A leucine on a loop of the target, a TNase-like domain-containing protein from Alphaproteobacteria, stood out in this site because side chains from several strands of a 70-residue minibinder gathered around it. All structures and outcomes described here came from calculation, not from experiment.

Target sequence: MRLFGIDAPEMDHPYGKQAKWAMVKLCKGHLITAEIVDEDAHGRTVARCLLPDGRDLSAELVKQGLALDWPKYSGGKYRGLETEGVRKKLWRAAVRQQGRAELWDKYPTAQQRRDNS

Starting binder sequence: QSLKEKLKKGGLFYAKPKDKKTGKPKPLLFADPDNIRPDPDKKDTYIITDNKGKEFIVDEKDISEVPDIQ

The predicted pose of the binder on its target:
Amino acid sequence: MRLFGIDAPEMDHPYGKQAKWAMVKLCKGHLITAEIVDEDAHGRTVARCLLPDGRDLSAELVKQGLALDWPKYSGGKYRGLETEGVRKKLWRAAVRQQGRAELWDKYPTAQQRRDNS
Amino acid sequence: QSLKEKLKKGGLFYAKPKDKKTGKPKPLLFADPDNIRPDPDKKDTYIITDNKGKEFIVDEKDISEVPDIQ
Repeated sequence: MRLFGIDAPEMDHPYGKQAKWAMVKLCKGHLITAEIVDEDAHGRTVARCLLPDGRDLSAELVKQGLALDWPKYSGGKYRGLETEGVRKKLWRAAVRQQGRAELWDKYPTAQQRRDNS
Repeated sequence: QSLKEKLKKGGLFYAKPKDKKTGKPKPLLFADPDNIRPDPDKKDTYIITDNKGKEFIVDEKDISEVPDIQ
């Protein structure tokens, strides 16, 4: 499952666990009905998820500086909610949107360096 | 690791309940293990309860942990 219109860090990339934790905190105390909006190339459900008060979970993650707007999928819906400097903070997601994910290999995480030894 | 063990650890979960009357059940997203309990009368079946007390019946195979938010 993926959230609509945003680009969150991978779980093994910086801020990935914090983004998941923020989502867990937003969902606590609620049962959320997900609206399926698409299916990605890997067969994952793409869903729009709203809190009971109508807040958009994708928007809430972007407001917290834990995800980027992904204009290819959102049409720019969340761009104005991005925090200052978030594209430098989440640079791996930003370069992925540009089709430049090969840059990840030039700047491996500490986990990736340990796995390659 | 069994679903029961994953539910006790907590996390983010995704369920597709079966609805005999409508044919288009909306998936459910939850993070609180108190939202879900085993059905005492049916093997491999769970009951998910919303904040209003509405119950959704779901097979174990239709519940999964969400590993990635992307």

That leucine was the target's Leu31, and in the starting model it was surrounded by the binder's Leu28, Phe30, Ile48, Asp50 and Phe56. Next to it, binder Pro27 and Leu29 made backbone hydrogen bonds with target Ala34 and Ile32. Binder Leu12 and Ala31 rested against the target helix bearing Met23, Val24 and Cys27, while Tyr14 lay against target Met1 and Thr45. Near the binder's C-terminus, Glu65 formed a salt bridge with target Lys20, and Ile69 sat among target residues including Leu3 and Met23.

Each candidate carried one change to the current lead, initially the starting design, and was compared with that lead.

## Candidate 1: D68P

D68P left predicted affinity about the same. Asp68, in the binder's tail, had been close to the like charge of target Glu10. Proline removed that charge and lay against Glu10 and Met11, but binder Ile69 lost contact with target Lys20. The gain and loss may have cancelled, or the repulsion may have mattered little. The starting design remained the lead.

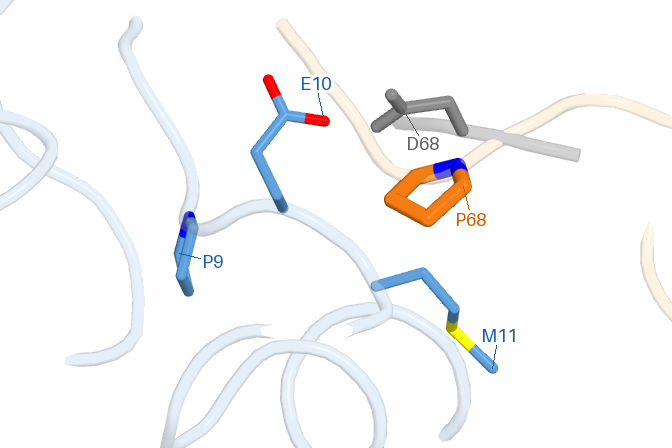
D68P beside target Pro9, Glu10 and Met11, with the old side chain in gray, the new one in orange and target residues in blue. In every panel, a dashed line is a polar contact in that particular model; only those that persist from model to model count as bonds in the text.

## Candidate 2: N35F

N35F was favored by the calculation. From its binder loop, Asn35 had only grazed target His30 and Leu31, whereas phenylalanine settled against Gly29, His30 and Leu31. A flat, nonpolar ring can cover both the backbone exposed at a glycine and a neighboring leucine, which probably explained the gain. It came even though binder Asp50 and Phe56 lost contact with Leu31, and Lys26 with target Thr33. This candidate became the current lead.

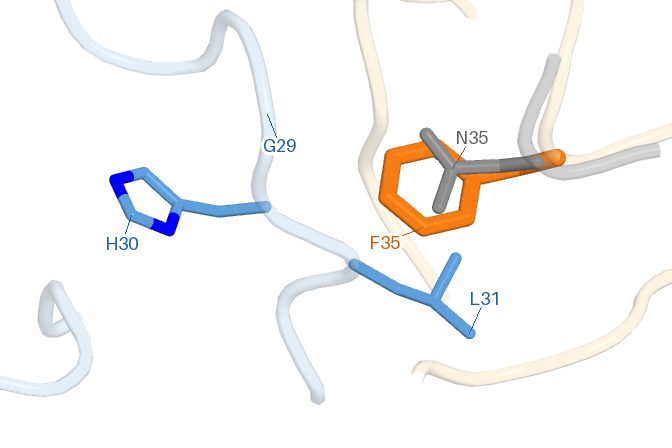
N35F shown with target Gly29, His30 and Leu31.

## Candidate 3: L29Y

With L29Y, computed binding went down sharply. Leu29, on the binder's second strand, had fitted against target Met1 and Cys27. Tyrosine kept the Met1 contact and the backbone hydrogen bond to Ile32, but left Cys27 for Ala34 and Cys49. Nearby, binder Ala31 traded target Val24 for Lys28. Although new contacts appeared, the longer, rigid side chain with its polar tip seemed to suit this nonpolar spot poorly. Leu29 was kept.

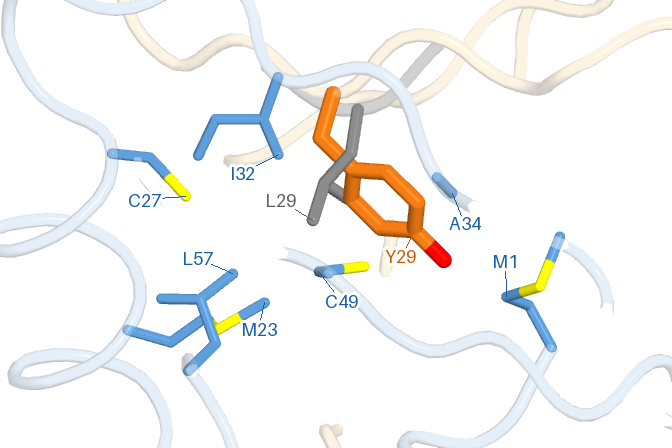
L29Y among target Met1, Met23, Cys27, Ile32, Ala34, Cys49 and Leu57.

## Candidate 4: Y14Q

Y14Q gave a much poorer predicted binder. Tyr14, on the binder's first strand, had laid its ring against target Met1, which glutamine hardly reached. The neighboring strand also rearranged: binder Leu28 left target Leu31 and took over from Pro27 both the backbone bond to Ala34 and the contact with Ile36. This suggested that the ring both covered the methionine and helped position the strand. The change was dropped.

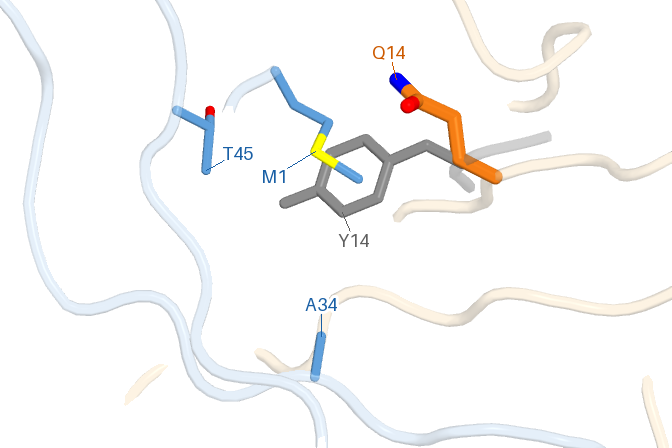
Y14Q shown with target Met1, Ala34 and Thr45.

## Candidate 5: D32P

Predicted affinity was far lower with D32P. Asp32, in the loop after the binder's second strand, had only brushed target Gly29, and proline came loosely near Cys27 through His30. Once more, binder Leu28 replaced Pro27 as the backbone partner of target Ala34 and lost Leu31. Proline restricts the backbone and has no amide hydrogen, so it may have distorted the loop and displaced the strand. The lead retained Asp32.

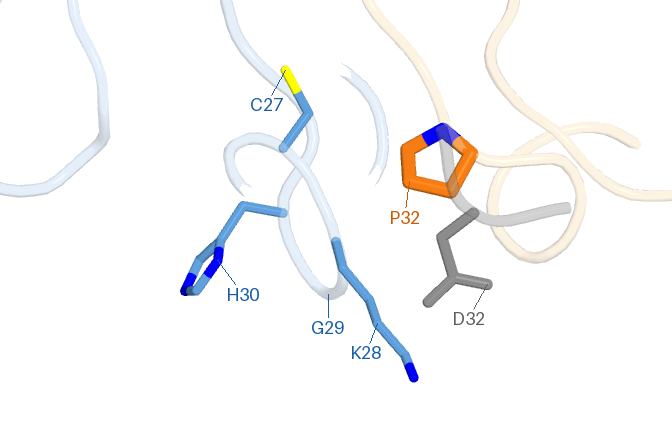
D32P beside target Cys27, Lys28, Gly29 and His30.

## Candidate 6: E65W

E65W was strongly disfavored by the calculation. Glu65, on the binder's sixth strand, had paired with target Lys20, while tryptophan found no stable partner. The binder's pose shifted, moving Leu12 from target Met23 to Val24 and passing the Ala34 backbone bond from Pro27 to Leu28. The lost charge pair, the added bulk or both could have been responsible. Glu65 stayed.

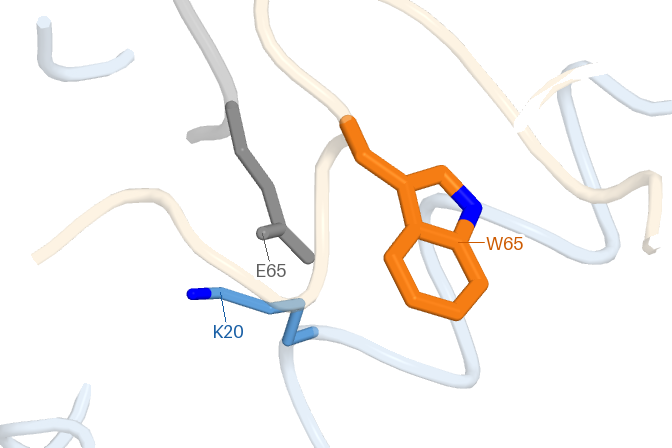
E65W shown with target Lys20.

## Candidate 7: N51E

N51E sent computed binding steeply down. Asn51, in a binder loop at the edge of the interface, had made glancing contact with target Gly29, and glutamate made equally faint contact with His30. These contacts did not explain so large a loss. The lead was unchanged.

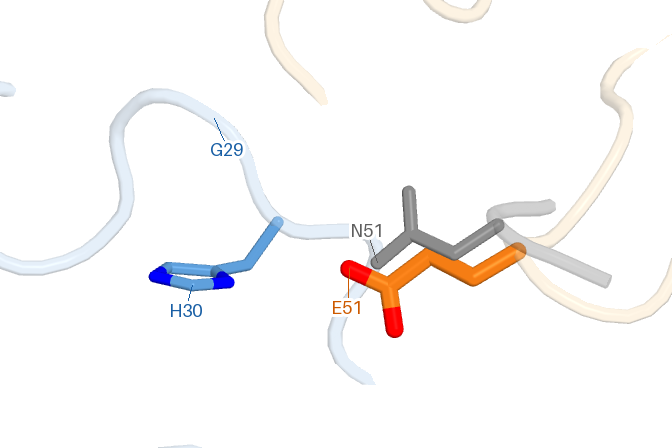
N51E near target Gly29 and His30.

## Candidate 8: Y14R

The Y14R candidate was a far poorer predicted binder. Tyrosine had covered target Met1, but with arginine the complex could not be modelled reliably, so no new contacts could be read. Taken with the glutamine result, this suggested that a flexible polar or charged chain was a poor substitute for a ring beside the methionine. Arginine was not adopted.

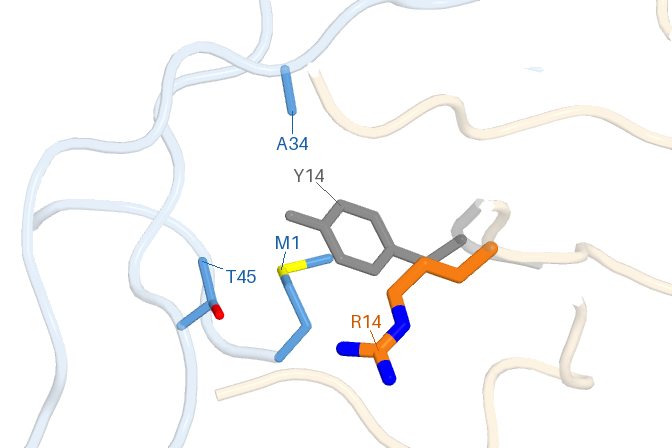
Y14R shown with target Met1, Ala34 and Thr45.

## Candidate 9: K16F

The calculation was essentially indifferent to K16F. Lys16, in the loop after the binder's first strand, had lain just within reach of target Thr45, and phenylalanine made firmer contact with it. Binder Lys26 also gained contact with target Thr33, and Pro27 with Met1. A small, partly polar threonine may have offered the ring too little nonpolar surface to matter. Lys16 was retained.

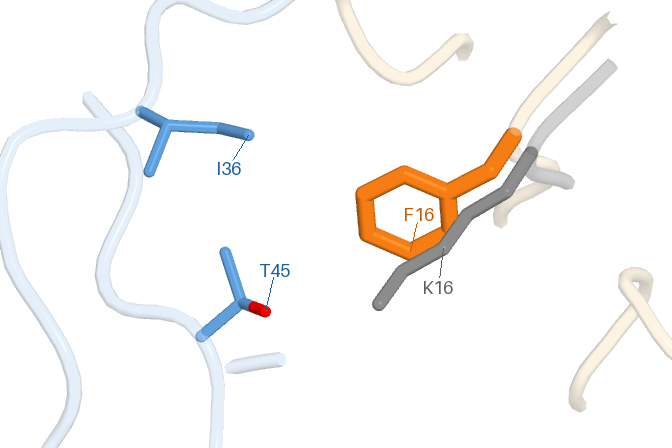
K16F beside target Ile36 and Thr45.

## Candidate 10: Y14F

Predicted affinity was higher with Y14F. In the current lead, Tyr14 had rested on target Met1, while phenylalanine contacted Met1, Ala34 and Thr45. Binder Val66 also reached Met1, and Lys26 replaced Leu28 against target Thr33. Removing the hydroxyl probably let the ring sit more snugly without burying a polar group. That reading fitted all four residues seen here: the two rings outdid glutamine and arginine, and the wholly nonpolar ring did best. The current lead now carried Y14F/N35F.

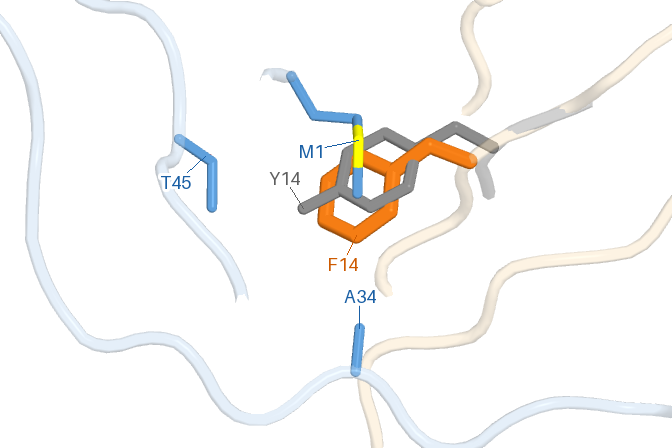
Y14F shown with target Met1, Ala34 and Thr45.

## Candidate 11: K26R

Computed binding held about level with K26R. Lys26, in the loop before the binder's second strand, had leaned against target Thr33, and arginine formed a hydrogen bond to it instead. Such a bond competes with water, which may be why it brought no clear benefit. The lead kept its lysine.

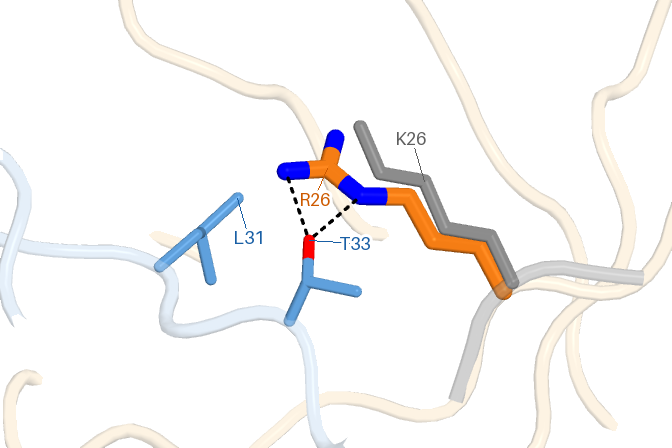
K26R near target Leu31 and Thr33.

## Candidate 12: T49L

T49L lowered predicted affinity. On the binder's fourth strand, threonine and leucine alike made only marginal contact with target Leu31, so the contacts offered no explanation. Threonine's branched side chain suits strands, and the cost may have arisen within the binder's own fold. The change was not carried forward.

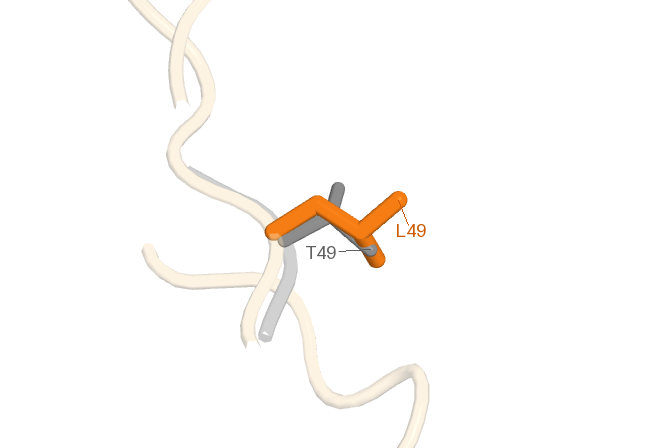
Close-up of T49L, with no target residue near enough to be drawn.

## Candidate 13: D62N

D62N was disfavored by the calculation. Neither aspartate nor asparagine in this binder loop had a lasting contact with the target, although binder Lys26 lost its contact with target Thr33. Removing the charge may have acted indirectly, but the cause was unclear. Asp62 remained.

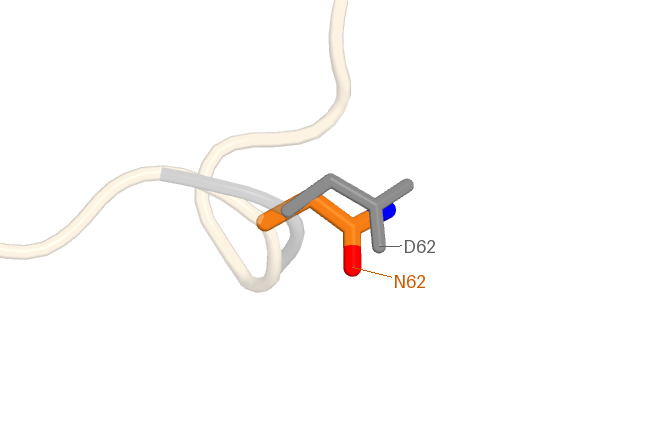
Close-up of D62N, with no target residue within drawing range.

## Candidate 14: N51E

N51E, now made on the lead containing Phe14, left computed binding roughly unchanged. Asn51 had again skimmed target Gly29, and glutamate held no persistent contact. The same change had carried a large predicted cost in the Tyr14 lead, so that loss either depended on context or reflected variability in the calculation. With no gain in either setting, Asn51 stayed.

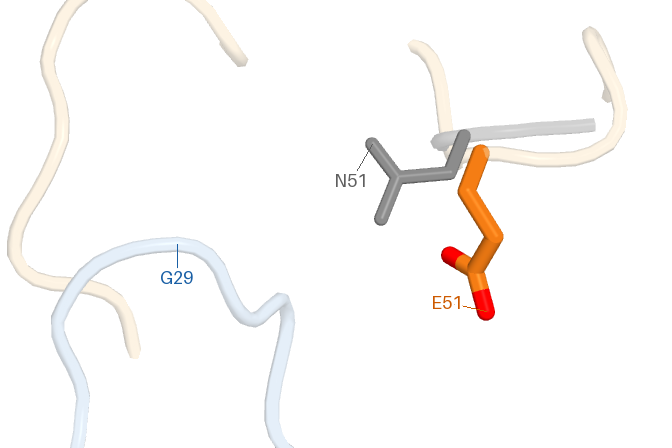
N51E shown with target Gly29.

## Candidate 15: F35Q

With F35Q, predicted affinity was much lower. The binder's Phe35 had covered target Gly29, His30 and Leu31, and the glutamine variant yielded no trustworthy binding arrangement. A flexible amide presumably could not replace the ring's broad nonpolar face. Phe35 was kept.

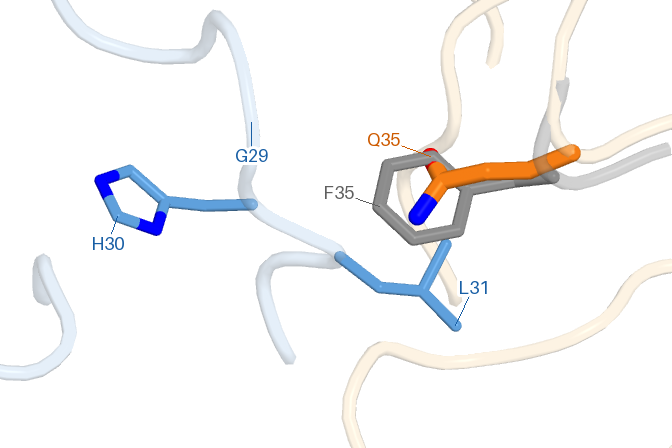
F35Q laid onto the lead's pose, beside target Gly29, His30 and Leu31.

## Candidate 16: F30G

F30G caused a large drop in computed binding. Phe30, on the binder's second strand, had pressed against target Leu31, while glycine merely approached His30. Binder Phe13 picked up a contact with Leu31, and Leu12 and Leu29 gained contacts with target Val24 and Met23, but these did not compensate. Glycine probably both opened a gap beside Leu31 and loosened the strand that paired with the target backbone. The lead stood.

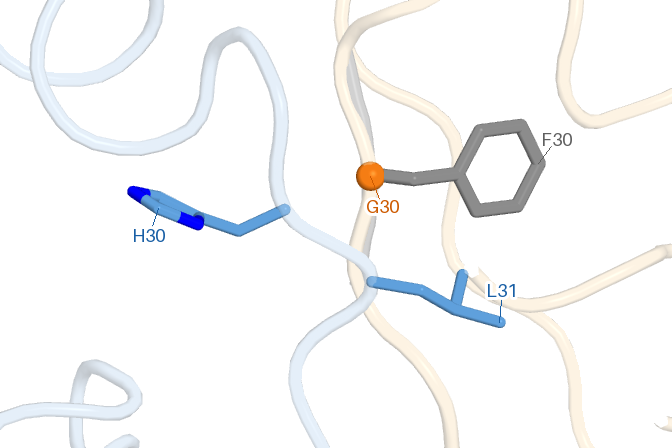
F30G shown with target His30 and Leu31.

## Candidate 17: F35N

F35N, which restored the starting residue, made a far poorer predicted binder. The ring against target Gly29, His30 and Leu31 was gone, and the binder's placement became too uncertain to interpret. Asparagine had supported a modelled complex in the starting design, with Tyr14, so the severity may have depended on context. Still, every comparison at this position favored phenylalanine over an amide, and it stayed.

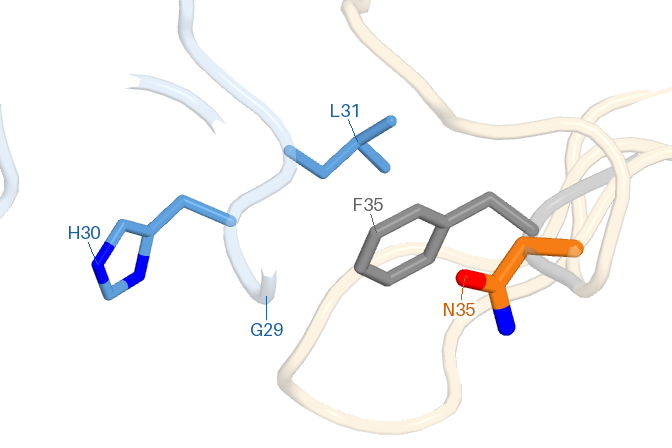
F35N laid onto the lead's pose, with target Gly29, His30 and Leu31.

## Candidate 18: P67R

P67R made little difference to predicted affinity. Pro67, in the binder's tail, had sat loosely near target Met11 and Lys20. With arginine there, a backbone hydrogen bond to Lys20 formed and binder Leu29 gained contact with target Ile32, but the salt bridge between Glu65 and Lys20 disappeared. That bridge therefore seemed replaceable, which hinted that its loss alone did not account for the E65W result. The change was not kept.

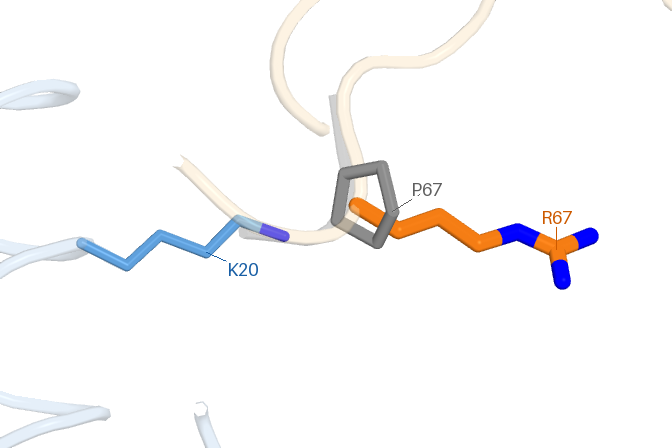
P67R beside target Lys20.

## The resulting design

The best design overall was Y14F/N35F, from candidate 10. Its predicted affinity was far higher than that of the starting design, and its interface was modelled with confidence.

Final binder sequence: QSLKEKLKKGGLFFAKPKDKKTGKPKPLLFADPDFIRPDPDKKDTYIITDNKGKEFIVDEKDISEVPDIQ

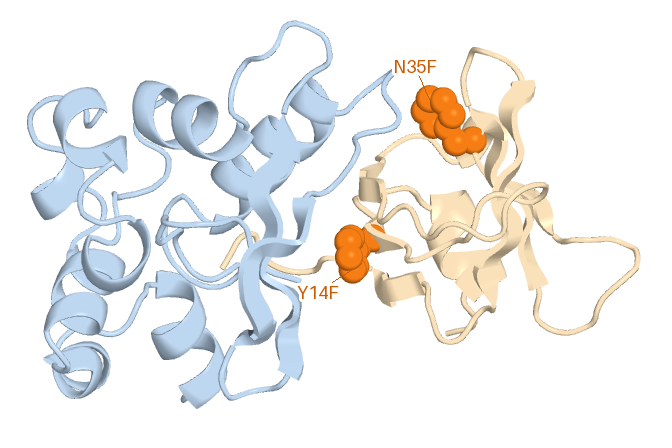
The whole final complex, with the target in pale blue, the binder in pale orange and the side chains changed from the start, Phe14 and Phe35, as orange spheres.

## What the predictions favored

The predictions favored nonpolar side chains on both sides of a short stretch of backbone pairing, in which binder Pro27 and Leu29 bonded to target Ala34 and Ile32. On one side, target Leu31 was best served by phenylalanines at binder positions 30 and 35, alongside Leu28 and Ile48, with Phe35 also covering Gly29 and His30. On the other, target Met1, Ala34 and Thr45 suited a plain aromatic ring at position 14, and the spot by Cys27 suited leucine over tyrosine at position 29. Binder Leu12, Ala31 and Ile69 added nonpolar contacts with the target helix, though they were never varied. Near target Lys20, glutamate was much preferred to tryptophan at position 65.

The changes to avoid, according to the calculation, were flexible polar side chains at 14 or 35, tyrosine at 29, glycine at 30, proline at 32 and tryptophan at 65. Thr49 and Asp62 were best left alone despite having little or no target contact, and glutamate at 51 never helped. New contacts at binder positions 16, 26, 67 and 68 brought no clear predicted gain. Both predicted improvements came from fitting a phenylalanine against largely nonpolar target surface next to the paired backbone.